Client: The site mixes acidic side chains, which are costly to pull out of water, with hydrophobic ones that favor burial. How does an antibody Fv accommodate both? The target is a lipoyl-binding domain-containing protein from Bacillaceae.

Target sequence: MFEEMITSPYQGIVHEVLISEETRIYEWEPLFLIKDEAGELFPVKMGVSGEIQSLEVEKGDTVIPGMVLAFVKEELVISACD

Starting design: VH: QVQLVESGPEMRKPGESLKISCKTSGYSFTSHFIAWVRQLPGKGLQWMGIIYPGFSNPRYHPSVQGHVTMSTDSSLTTAYLQWSSLKASDTGIYYCARLGIGPYLGSESPSWGQGTLVTVSS VL: DIQLTQSPDSLAVSLGERATINCKSSQSFGPGSLRSKLVAWYQHKSGQPPKLLFFWVSNRASGVSDRFSGSGSGTDFTLTIDNLQAEDVALYYCQHHGNRIYNFGQGTKLEIK

Backbone model:
Amino acid sequence: MFEEMITSPYQGIVHEVLISEETRIYEWEPLFLIKDEAGELFPVKMGVSGEIQSLEVEKGDTVIPGMVLAFVKEELVISACD
Amino acid sequence: QVQLVESGPEMRKPGESLKISCKTSGYSFTSHFIAWVRQLPGKGLQWMGIIYPGFSNPRYHPSVQGHVTMSTDSSLTTAYLQWSSLKASDTGIYYCARLGIGPYLGSESPSWGQGTLVTVSS
Amino acid sequence: DIQLTQSPDSLAVSLGERATINCKSSQSFGPGSLRSKLVAWYQHKSGQPPKLLFFWVSNRASGVSDRFSGSGSGTDFTLTIDNLQAEDVALYYCQHHGNRIYNFGQGTKLEIK
């Protein structure tokens, strides 16, 4: 199993954190909502399944593209099912 | 030739207000976080928090939350640190820093201001 | 947030000898965790701003002498200065880069014996 960074593709404010530490995520589920300068909301999704190891941001934090939002321990068996 | 030039030394009494500045040049002001770090006598370096120009959503260290205010003025490419009511325990040297770009804000060498000495005494 | 404890608080070492500064984090991350690598080291000389020495435990910052090395894993991290020079007299701090609260250790004062 590999530990991976969940990173933001967007610049903006963390509007909502949709996940919790030590919980399971599935491929392409929304993980965070990022609000841009125009007030539009964008979901952060990732093509991996696994368990959230830590949250590195909270609601209200400013993020820029490439910035880490969380760490996940990836489960390869689930990723191969796509 | 990234430069951060901080305002000069300040002397104040407890209960007074103060706003110090960190003027930046040589880069796009809105492309990087600005951090504030202080050195207090006998306590070493302390992380105070970060702000991203243009969003006005600073993230404060809990030890200074509610006691200081971080702000920016993009037209002047300047970051500010402000107290409404200084305490003697605020005496120290205050550094601003432009953080590097990467997954974590401290993963590259920051560019630093020269430090502002703030002295608060009766 | 992560607390860091350095040891020793002060250290006197003869010129040309090795100085070793330890840093211990309040939280352990498992072996191979990326988060276990979020440790930096700073040098702070009087009258100058802080200078980054290492990030991600052992990644040398630009302009840092190869006499310095950073290492560690889990909760235990080490800064080593070989062939100590007079110019190395400074305060040294470890720092953890987690959850936007980038706490420093309490600092270690390095002096020439």

Consultant: Every structure and binding outcome here comes from computation, not measurement. Numbering runs sequentially along each chain, rather than by an antibody scheme. Binder residues carry VH or VL; the rest are the target's.

Client: VH F33 in CDR-H1 rests on target T62 and M67, while VH I101 in CDR-H3 grazes I64. True or false: F33Y with I101F strengthens binding.

Consultant: False; predicted binding gets much weaker, and no reliable pose emerges. The added hydroxyl or the new ring may crowd the interface, but their effects can't be separated.

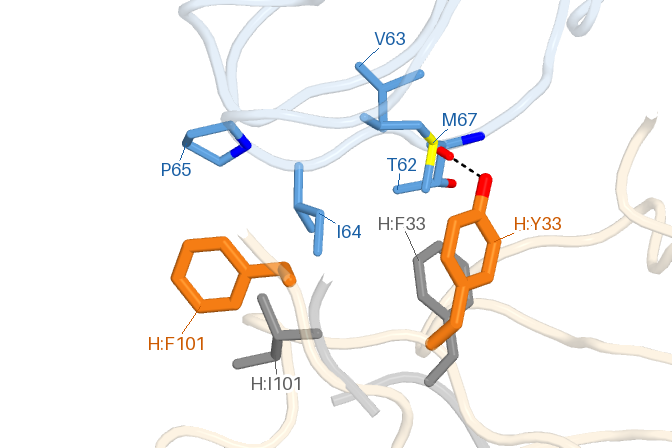
VH F33Y and I101F near target T62, I64 and M67, with old side chains gray, new ones orange and target residues blue. Throughout, dashed lines are the polar contacts of just the one model drawn; some don't hold up in repeat predictions, and the text doesn't count them.

Client: VL P31 in CDR-L1 has no lasting target contact. Is P31F likely to hurt the interaction?

Consultant: No, it should actually help, and we keep it. The phenylalanine makes no steady contact either. Elsewhere, VH F33 gains I64, VL R100 shifts its packing toward E56 and V57, and VH R59 loses E58. Removing proline may let the loop settle differently, though the contacts don't establish why it helps.

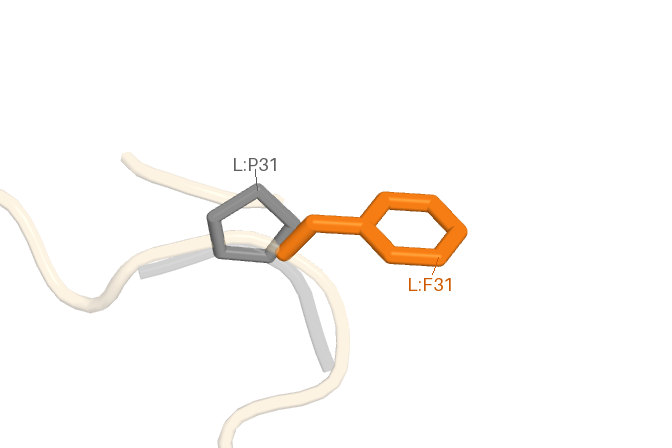
VL P31F, with no target residue close enough to draw.

Client: I only have budget for improvements. VH F33 now lies against T62, I64 and M67. Does F33E qualify?

Consultant: It doesn't; predicted binding drops sharply, with no dependable pose. A carboxylate probably suits this largely nonpolar patch poorly, especially on an acidic target.

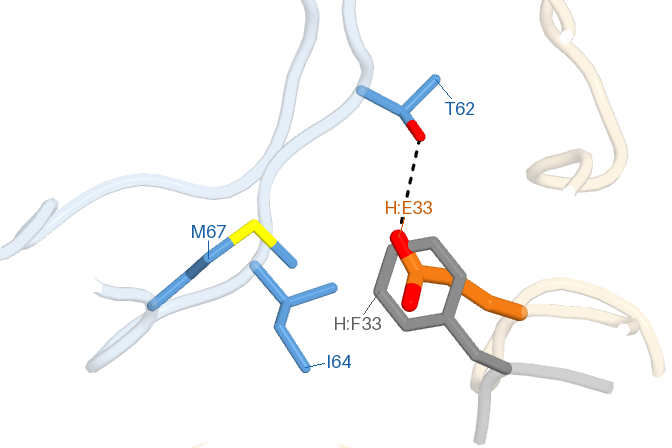
VH F33E beside target T62, I64 and M67.

Client: VH R59 in CDR-H2 forms a salt bridge with D61. VL R100 in CDR-L3 bridges to E58 and D61 and packs along E56 to E58. Would R59F plus R100H bind differently from the best design so far?

Consultant: Yes, far more weakly in the prediction, and the pose is uncertain. Losing positive charge beside these carboxylates is the likely cause, though neither mutation can be singled out.

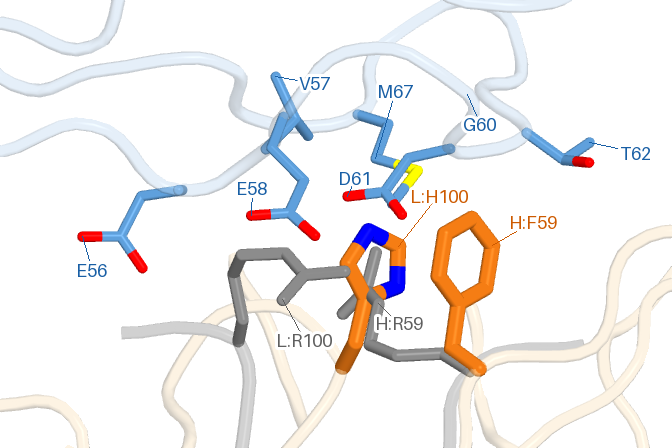
VL R100H and VH R59F, laid onto the earlier design's pose, near target E56, E58 and D61.

Client: VH N57 in CDR-H2 hydrogen-bonds to the backbone of G60. Gain, loss or no change from N57M?

Consultant: A large predicted loss, with no convincing placement on the target. Methionine cannot donate that hydrogen bond, which suggests a compact polar group matters here.

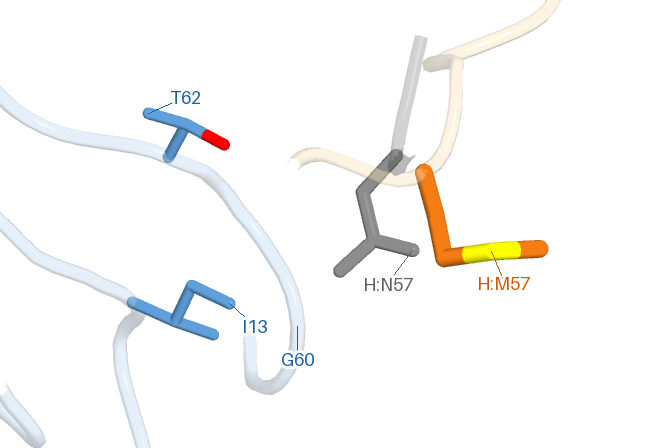
VH N57M beside target I13, G60 and T62.

Client: VH G102 in CDR-H3 only brushes G66 and M67. Is binding impaired by G102V?

Consultant: Not at all; it's predicted to be enhanced, so G102V joins VL P31F. Valine packs against G66 and M67, and VH P103 gains M67 while giving up its backbone hydrogen bond to V68. Filling the nonpolar gap seems to outweigh that loss.

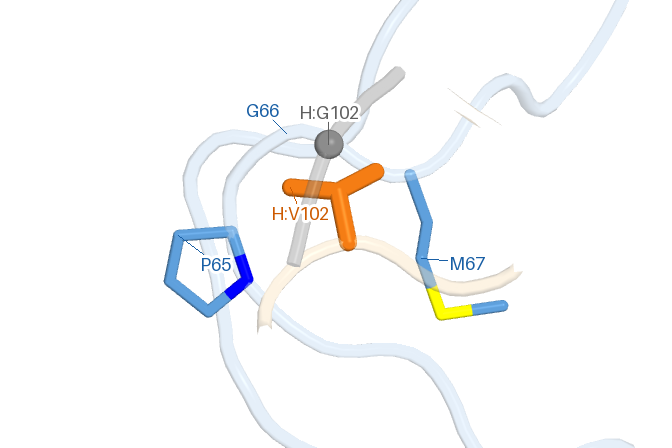
VH G102V beside target P65, G66 and M67.

Client: VL G98 in CDR-L3 just reaches E56. True or false: G98A strengthens binding.

Consultant: False; modelled binding gets much weaker, and the pose is unresolved. There may be no room for even a methyl group, or the loop may need backbone angles that favor glycine.

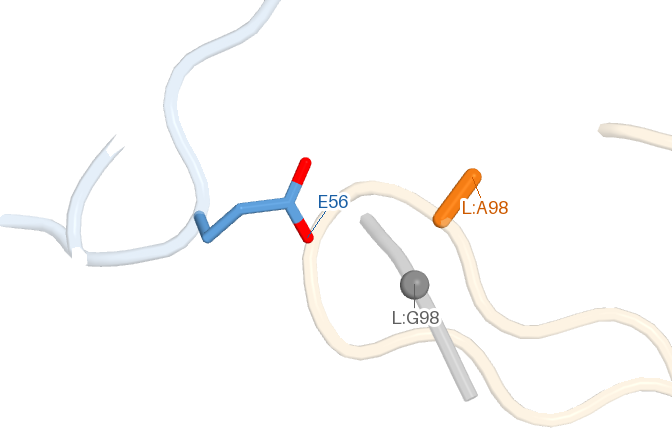
VL G98A beside target E56.

Client: Next door, VL N99 hydrogen-bonds to E56 through its backbone. Is N99F likely to hurt?

Consultant: Yes, it likely hurts a great deal. The backbone bond survives and the ring packs against S54, so the contacts don't explain the drop. A bulky hydrophobe may be ill suited to this polar edge.

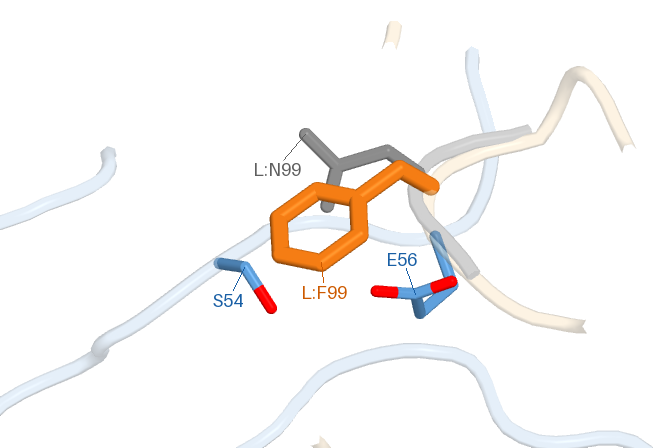
VL N99F beside target S54 and E56.

Client: VH G54 in CDR-H2 skims E37, as VL G98 does E56. Does G54H with G98F earn a place in my budget?

Consultant: It doesn't; predicted binding goes far down, without a trustworthy pose. Since even alanine fares badly at VL 98, phenylalanine there is suspect, but the histidine's contribution is unknown.

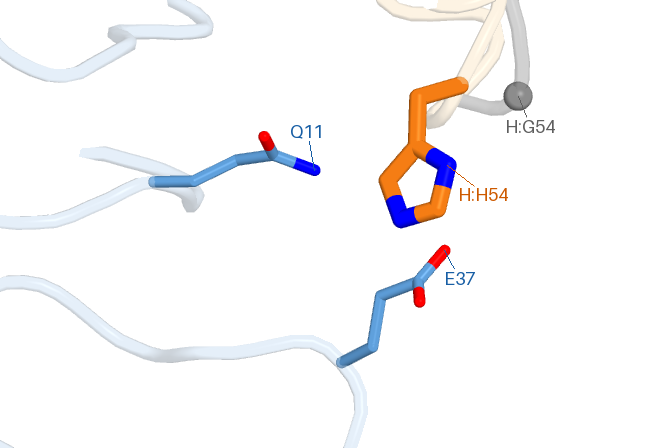
VH G54H, laid onto the earlier design's pose, near target Q11 and E37.

Client: VL S33 in CDR-L1 hydrogen-bonds to E3. Would S33R make any difference?

Consultant: Yes, the design is expected to bind much more weakly. Arginine bonds to E3 through its backbone and forms no salt bridge. Serine's short hydroxyl probably fits where a long side chain cannot, whatever its charge.

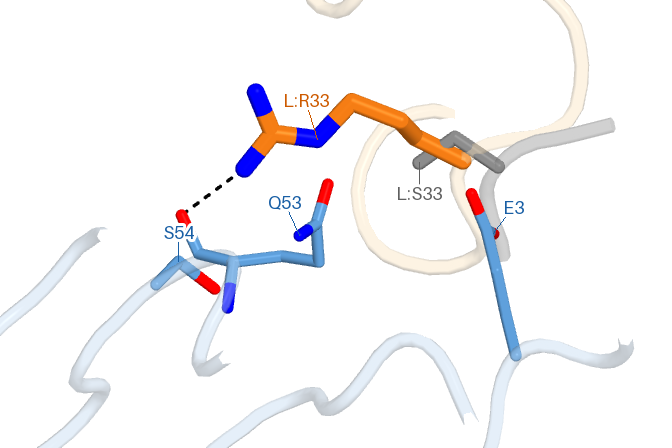
VL S33R beside target E3, Q53 and S54.

Client: VH R59 pairs with D61, and VL R35 in CDR-L1 leans on Q53, S54 and F71. Gain, loss or no change from R59H with R35T?

Consultant: A large computed loss, with no settled pose. Both replacements shorten the side chain and remove a dependable positive charge, and either could be responsible.

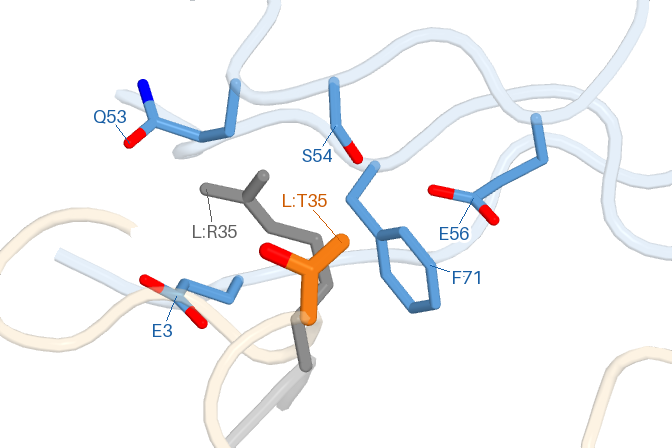
VL R35T near target Q53, S54, E56 and F71.

Client: Back to VL N99 and its backbone bond to E56. Is binding impaired by N99G?

Consultant: Yes, it's predicted to be impaired. That bond persists, but VL R100 loses its packing on E56, and VH V102 and P103 lose M67. With phenylalanine also unfavorable, asparagine may help hold the loop in a shape that seats the wider interface.

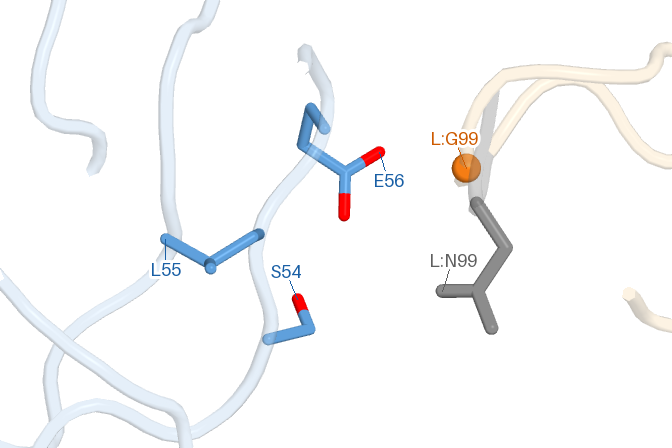
VL N99G beside target S54, L55 and E56.

Client: VH G54 still only skims E37, and VL G32 in CDR-L1 has no consistent contact. True or false: G54R with G32S strengthens binding.

Consultant: True, predicted binding improves greatly, and both carry forward. The arginine packs against E37 and forms a salt bridge, while the serine hydrogen-bonds to E3. New hydrogen bonds also link VH Y52 to Q11, VH N57 to T62 and the VL S33 backbone to E3, although VL R35 leaves Q53. Supplying partners for the carboxylates plausibly explains the gain, but the credit can't be divided.

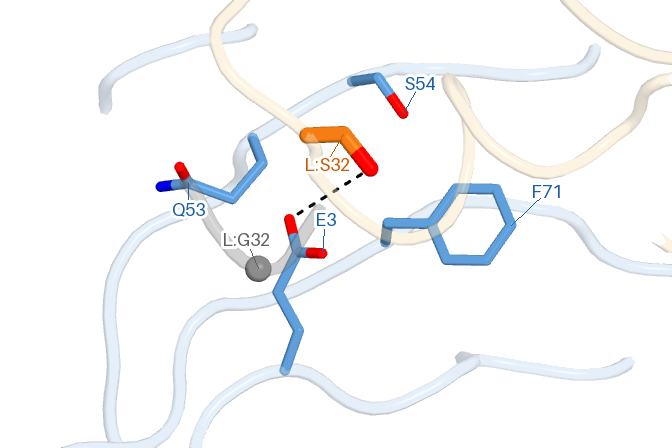
VL G32S, with the old binder laid onto the new pose, near target E3, Q53, S54 and F71.

Client: VH R59 retains its salt bridge to D61. Is R59N alone likely to hurt?

Consultant: Yes, it likely hurts badly. Asparagine still hydrogen-bonds to D61, but the salt bridge goes. VH V102 also loses M67, and VL R35 loses its bonds to E21 and L55. A neutral donor apparently can't replace arginine's charge and reach.

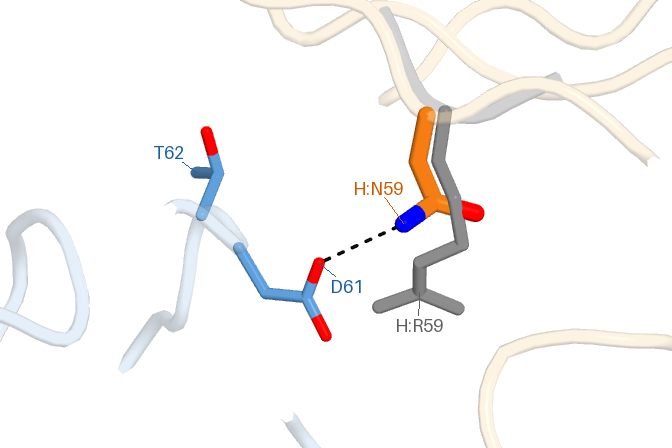
VH R59N beside target D61 and T62.

Client: VL R100 lies along E56 to E58, pairing with E58 and D61. Does R100E make the budget?

Consultant: It doesn't; expected binding falls steeply, and no credible pose remains. Reversing the charge probably turns attraction into repulsion within this acidic cluster.

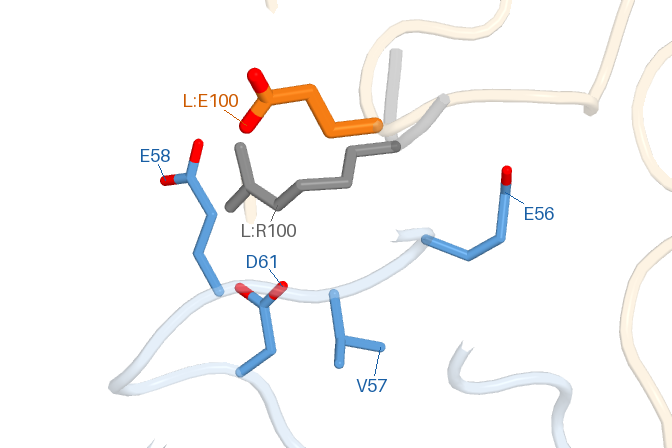
VL R100E beside target E56, V57, E58 and D61.

Client: VH F33 still covers T62, I64 and M67. Would F33W bind any differently from the best design so far?

Consultant: Yes, much more weakly, as modelled. Tryptophan keeps T62 and M67 but misses I64. VL R35 gains a salt bridge to E3, yet the VH Y52 bond to Q11 disappears, as do the VL S32 and S33 backbone bonds to E3. The larger ring may shift the whole Fv.

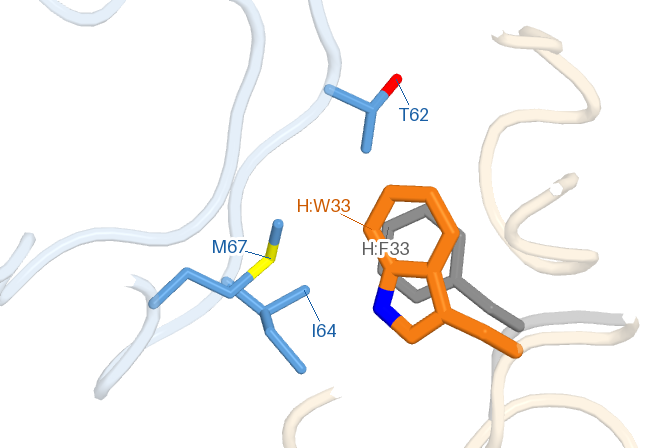
VH F33W beside target T62, I64 and M67.

Client: VH N57 now touches I13 and hydrogen-bonds to T62 and the G60 backbone. Gain, loss or no change from N57H?

Consultant: A large predicted loss. Histidine keeps I13 and G60 but drops the T62 bond, while VL S32 loses E3 and VL R35 loses E21. As with methionine, the replacement seems unable to match the small amide's bonding geometry.

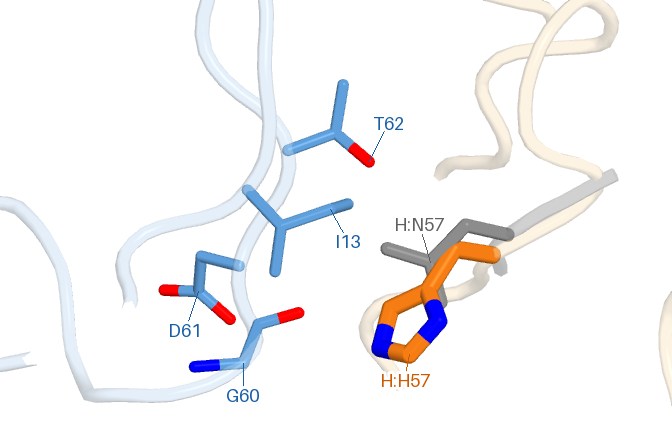
VH N57H beside target I13, G60, D61 and T62.

Client: Which design comes out best overall?

Consultant: The one carrying VH G54R and G102V with VL P31F and G32S. It is predicted to bind far better than the start, with a confidently modelled interface.

Final design: VH: QVQLVESGPEMRKPGESLKISCKTSGYSFTSHFIAWVRQLPGKGLQWMGIIYPRFSNPRYHPSVQGHVTMSTDSSLTTAYLQWSSLKASDTGIYYCARLGIVPYLGSESPSWGQGTLVTVSS VL: DIQLTQSPDSLAVSLGERATINCKSSQSFGFSSLRSKLVAWYQHKSGQPPKLLFFWVSNRASGVSDRFSGSGSGTDFTLTIDNLQAEDVALYYCQHHGNRIYNFGQGTKLEIK

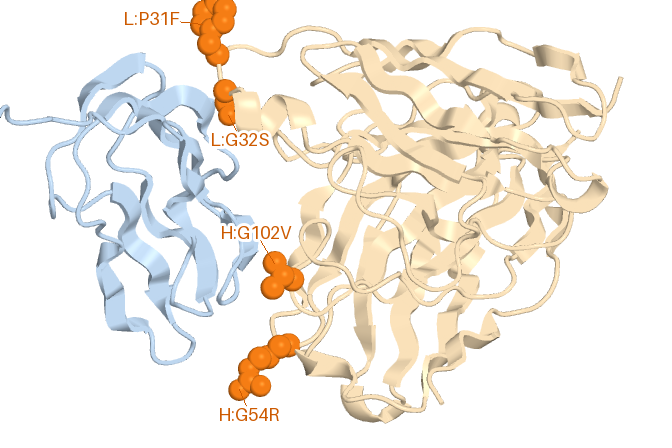
The whole final complex, with the target pale blue, the binder pale orange and side chains that differ from the start as orange spheres.

Client: So what does this target want from a binder?

Consultant: The predictions favor a distinct partner for each acidic patch: arginines at VH 59 and VL 100 for D61 and E58, and serine at VL 33 for E3. Arginine at VH 54 for E37 and serine at VL 32 for E3 are favored as a pair. VL R35 also pairs with E21 and E56 in the final model.

Around T62 and I64 to M67, they favor closely fitted nonpolar groups, phenylalanine at VH 33 and valine at VH 102, with VH Y52 and F55 extending the packing. Asparagine suits VH 57 and VL 99, glycine suits VL 98, and phenylalanine at VL 31 seems to help indirectly.

They disfavor glutamate facing either patch at VH 33 or VL 100, neutral substitutes for the salt-bridging arginines, and extra bulk at VH 33 and 57 or VL 33, 98 and 99.